Our target was a DUF3630 domain-containing protein from Alteromonadaceae, possibly a single domain of it: MQQLTAEALKQQASRQDELILLAFPLPDTPARANQFANRLGVVLDAVPQPPEWGADRMQVIYSAGELRFLLCIEWLCDAMWLEPAGGAASNTDTLWQHISSK

Our starting binder was an antibody Fv: VH: EVKLLESGGGLVQPGGSLKLSCAASGFTVGYSRMNWVRQAPGKGLEWIGEIKPLNGKINYTPSLKDKFIISRDNAKNTLYLQMIKVRSEDTALYYCVRIGLGPYPYMSWGQGTLVTVSA VL: QAVVTQESALTTSPGETVTLTCRSSTGAVADGGRINWVQEKPDHLFTGLIGGTNNRAPGVPARFSGSLIGDKAALTITGAQTEDEAIYFCALQIGRLLVFGGGTKLTVL

I'll prefix heavy-chain residues with H: and light-chain residues with L:, leave target residues bare, and number each chain sequentially. Every structure and change in binding you'll hear about was computed, and none was measured.

The site mixed a hydrophobic patch, including L19, L21, C77, A79 and W81, with acidic residues. CDR-H1 hydrogen-bonded to Q16, CDR-H3 lay on the patch, and H:K52, H:R98 and L:R34 formed salt bridges with D78, D17 and D56, respectively.

## L:G95D

We began in CDR-L3 with L:G95D, replacing a glycine that grazed L76. With it in place, the binder appeared to match the starting design in predicted affinity. The aspartate also only brushed L76, and the start remained our incumbent, the design to beat.

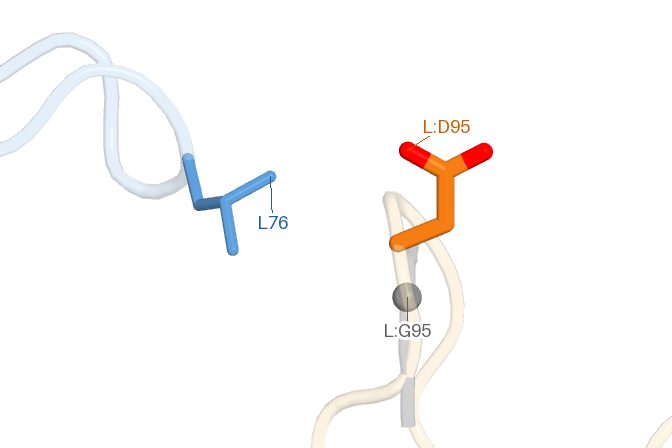
L:G95D beside L76, with the old residue gray, the new one orange and the target blue. In every panel, a dashed line is a polar contact in that particular model; only those that persist from model to model count as bonds in the text.

## H:N55S+L:G32D

Next came H:N55S+L:G32D. In CDR-H2, H:N55 had rested against D78, while L:G32 in CDR-L1 had no lasting contact. This mutant gained predicted affinity and became the incumbent.

The serine hydrogen-bonded to D78, and L:D32 made a backbone hydrogen bond with R57. Elsewhere, H:L101 picked up C77 and H:K52 lost its salt bridge. A small hydroxyl donor plausibly suited the carboxylate, but either mutation could have been responsible.

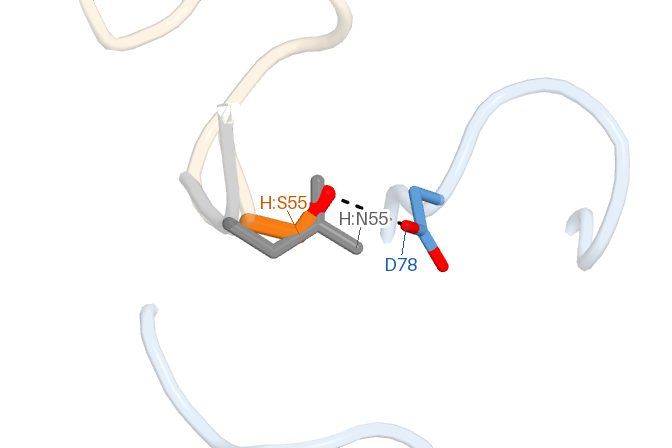
H:N55S beside target D78.

## H:R33S+H:S55V

H:R33S+H:S55V changed the CDR-H1 arginine lying against C77 and the serine bonded to D78. Introduced together, they gave a severely compromised predicted affinity. The binder could no longer be placed reliably. Serine may have been too short to cover C77, and valine had no hydroxyl for D78, but the effects couldn't be separated.

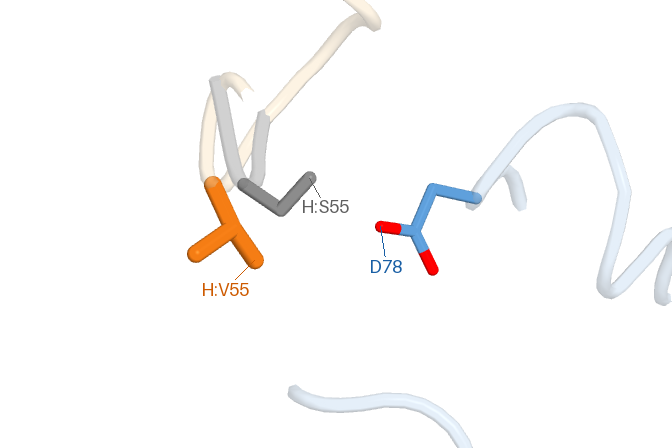
H:S55V with target D78, laid onto the earlier pose.

## H:R33M

What about H:R33M, replacing that same arginine on C77? It was expected to leave the complex about as stable, so the incumbent stayed. Methionine still covered C77, while H:L101 gained L21 and H:P103 left L19 and E83. A long side chain probably mattered more here than a charge.

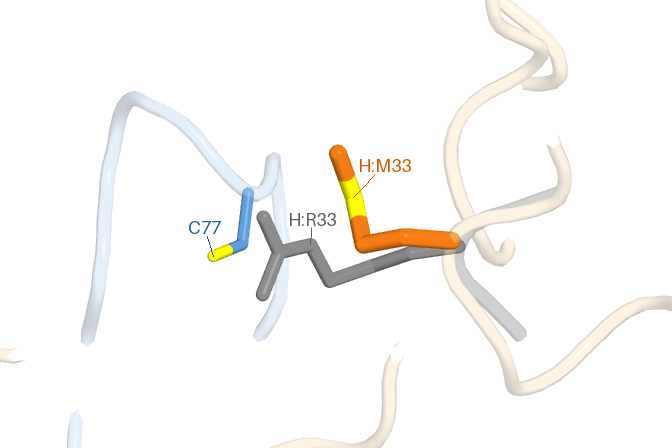
H:R33M beside target C77.

## H:L54A+H:L101E

H:L54A+H:L101E replaced two leucines, one in CDR-H2 against A23, the other in CDR-H3 against C77, A79 and W81. As a result, much predicted affinity was lost, and no trustworthy binding geometry emerged. I suspect the cost of burying a carboxylate in a hydrophobic patch, though the alanine may have contributed.

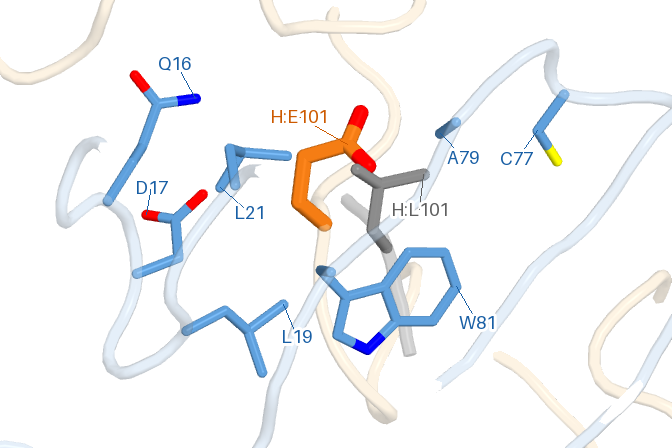
H:L101E laid onto the earlier pose, with target L19, L21, C77, A79 and W81.

## H:R98H+H:L101E

H:R98H+H:L101E paired the same leucine replacement with a change to the CDR-H3 arginine that bridged to D17. With both in place, the modelled binder fell far short of the incumbent, again without a dependable placement. The shared glutamate was the natural suspect, but it was never tested alone, and a mostly neutral histidine would probably have given up the salt bridge.

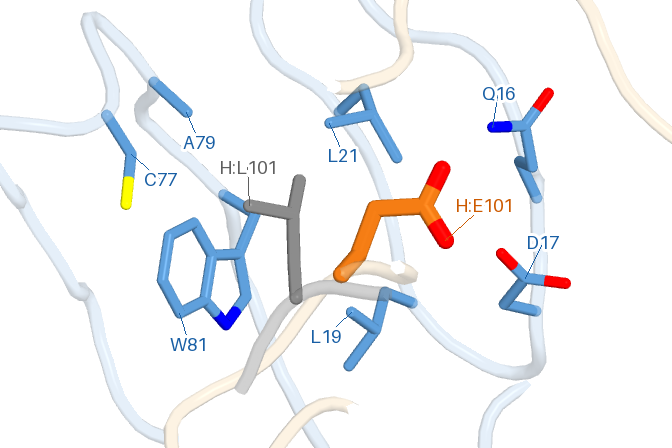
This mutant's H:L101E laid onto the earlier pose, near target D17, C77, A79 and W81.

## H:L101T+H:G102D

H:L101T+H:G102D altered that leucine on the patch and the neighbouring glycine, which skimmed W81 and E83. The mutant lost a great deal of predicted affinity.

The binder sat differently, with H:T101 against E74, and H:D102 touching G54 and R57 and hydrogen-bonding to the A55 backbone. Two polar side chains may have made the loop a poor partner for the patch.

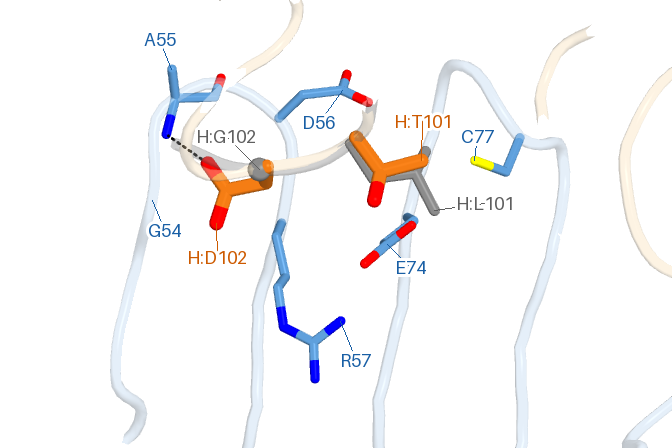
H:L101T+H:G102D near target G54, A55, R57 and E74, with the old binder laid onto the new pose.

## H:P53R

H:P53R replaced a CDR-H2 proline in faint contact with C77, D78 and A79. Introduced alone, it gave a sharply reduced computed affinity. There was no reliable arrangement to inspect, but arginine may have been too bulky, or the loop may have needed proline's rigidity.

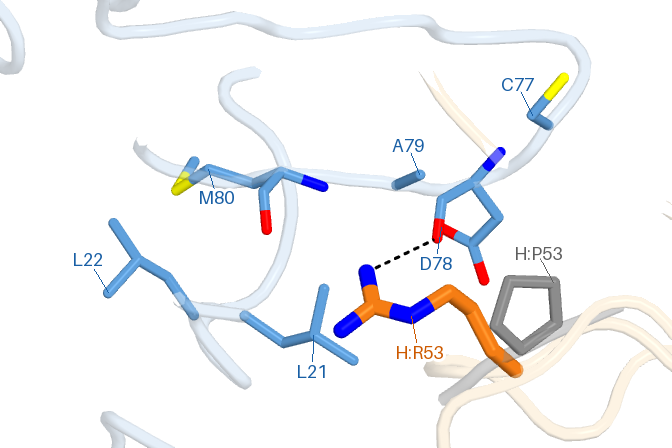
H:P53R with target L21, C77, D78 and A79.

## H:L54V

Next door, H:L54V shortened the leucine resting on A23. This was expected to strengthen the complex, and it was carried forward. Valine kept the A23 contact, although H:Y31 lost a hydrogen bond to S14 and H:L101 let go of C77. A compact hydrophobe perhaps fitted more comfortably, but the contacts didn't explain the gain.

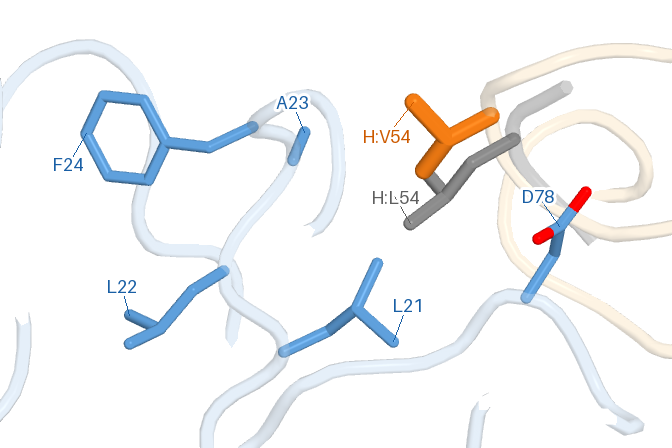
H:L54V with target L21, L22, A23, F24 and D78.

## H:L101V

H:L101V made the same swap at the leucine touching A79 and W81. As a result, predicted affinity dropped steeply. Valine reached A79 but not W81, and H:Y104 came away from E18. So being hydrophobic was apparently insufficient here, and the position probably needed leucine's reach to the tryptophan.

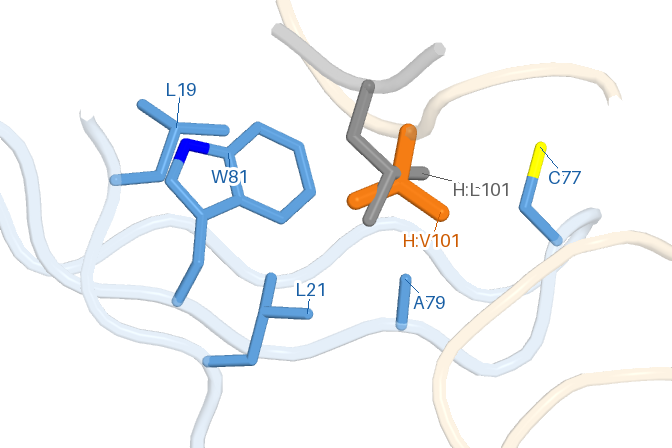
H:L101V among target L19, L21, C77, A79 and W81.

## L:D32E+L:R34K

L:D32E+L:R34K preserved both charges in CDR-L1. The aspartate had made a backbone hydrogen bond with R57, and the arginine had paired with D56 while sitting near the positive R57. With these mutations, the binder appeared to equal the incumbent in predicted affinity, and neither was kept.

Glutamate leaned on R57, lysine still bridged to D56, and H:L101 regained C77. Keeping the charge pairing seemed to be enough.

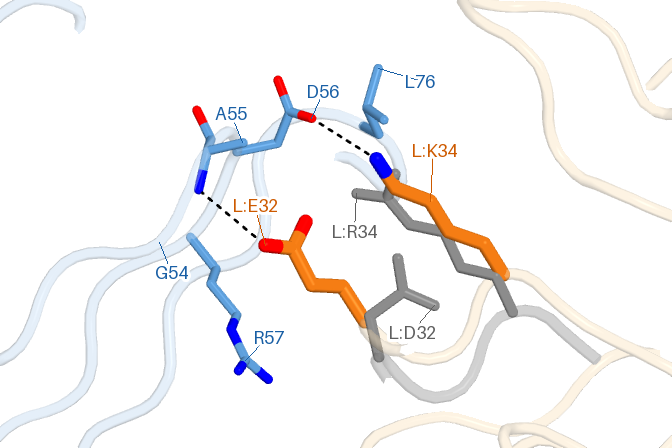
L:D32E+L:R34K with target D56, R57 and L76.

## H:P103Y

H:P103Y put an aromatic ring where a CDR-H3 proline had met L19 and E83. This mutant lost predicted affinity. The tyrosine lay against R57 instead, and H:Y104 lost both E18 and L19. The proline had probably helped hold its neighbour against the target.

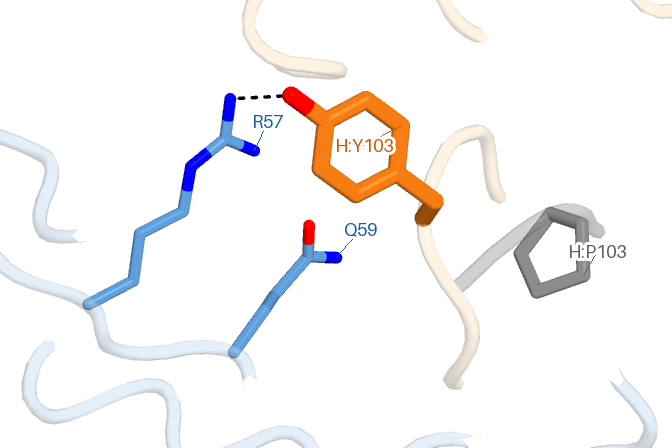
H:P103Y near target R57 and Q59, with the old binder laid onto the new pose.

## H:P105R

H:P105R replaced another CDR-H3 proline, one with no persistent target contact. Introduced into the binder, it gave an improved predicted affinity and a new incumbent. The arginine formed a salt bridge with E74, which apparently outweighed both its closeness to the like-charged R57 and the loss of the contact between H:P103 and L19.

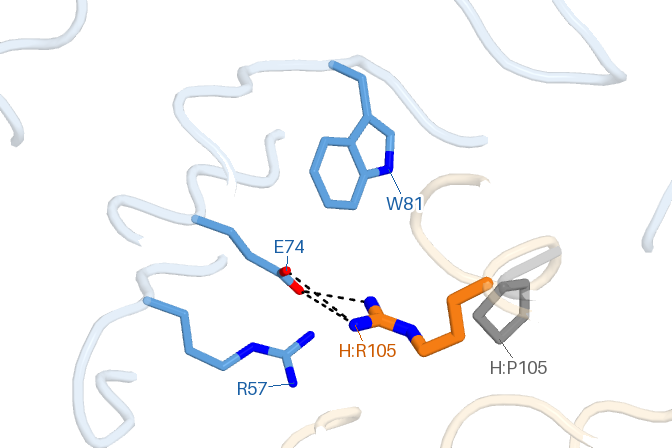
H:P105R with target R57, E74 and W81.

## H:P53G

H:P53G returned to the proline that lightly touched C77, D78 and A79. It was expected to weaken the complex.

Glycine grazed only C77 and D78. H:F27 gained contact with Q16, as did H:K52 and H:L101 with C77, but H:Y31 lost its packing on S14 and its backbone hydrogen bond to Q16. Since both a larger and a smaller residue fared worse, proline's shape and stiffness likely mattered.

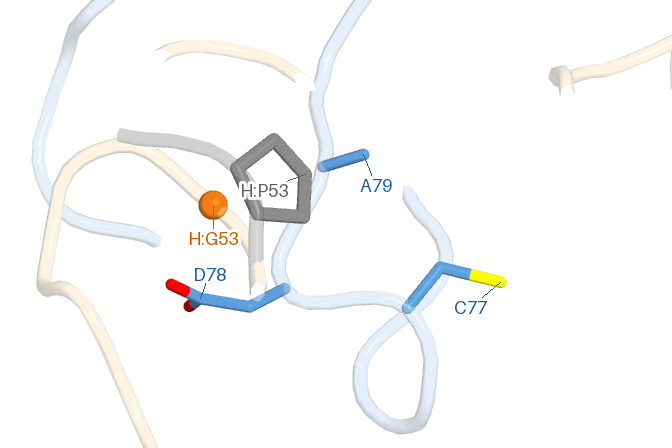
H:P53G beside target C77, D78 and A79.

## L:D32G

L:D32G restored the original glycine where the aspartate by now only brushed R57. Predicted affinity was neither appreciably gained nor lost, and the incumbent kept its aspartate. Glycine made no stable contact. That hinted that H:N55S had driven the earlier paired gain, although the binder had changed since then.

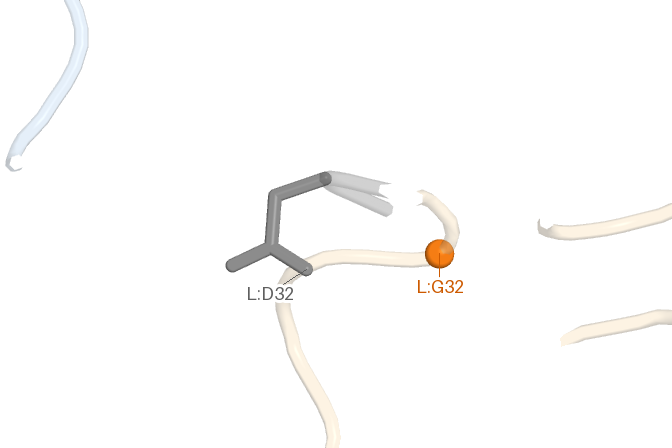
L:D32G, with the old binder laid onto the new pose and no target residue close enough to draw.

## What the predictions favored

The best design carried H:N55S+H:L54V+H:P105R+L:G32D. It was predicted to bind far better than the start, through a confidently modelled interface.

Its sequence was: VH: EVKLLESGGGLVQPGGSLKLSCAASGFTVGYSRMNWVRQAPGKGLEWIGEIKPVSGKINYTPSLKDKFIISRDNAKNTLYLQMIKVRSEDTALYYCVRIGLGPYRYMSWGQGTLVTVSA VL: QAVVTQESALTTSPGETVTLTCRSSTGAVADDGRINWVQEKPDHLFTGLIGGTNNRAPGVPARFSGSLIGDKAALTITGAQTEDEAIYFCALQIGRLLVFGGGTKLTVL

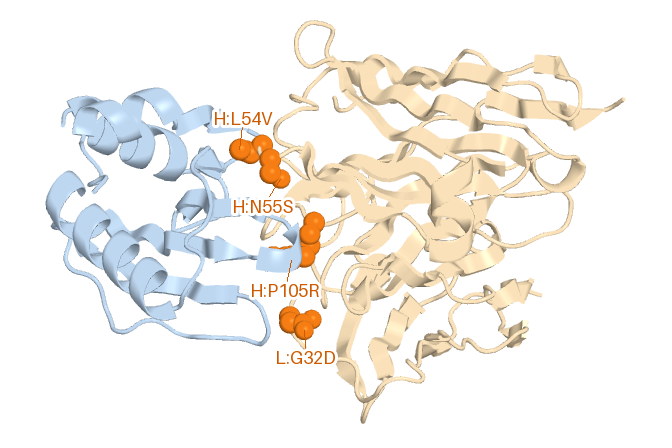
The final complex, with the target pale blue, the binder pale orange and the mutated side chains as orange spheres.

So what did this target want? At the centre, the predictions favored leucine at H:101, spanning A79 and W81; every shorter or polar replacement came with a large loss. Around it sat aromatic H:Y31 on L21 and H:Y104 on L19, a long side chain at H:33 over C77, and compact valine at H:54 on A23.

For the polar residues, the favored design offered hydrogen bonds from CDR-H1 to Q16 and from H:S55 to D78. It also placed positive side chains at H:98, H:105 and L:34, facing D17, E74 and D56.

Changes at L:32 and L:95 made little apparent difference. The predictions argued against putting acids on the hydrophobic patch, and against replacing H:P53 or H:P103, prolines that probably shaped the binding loops.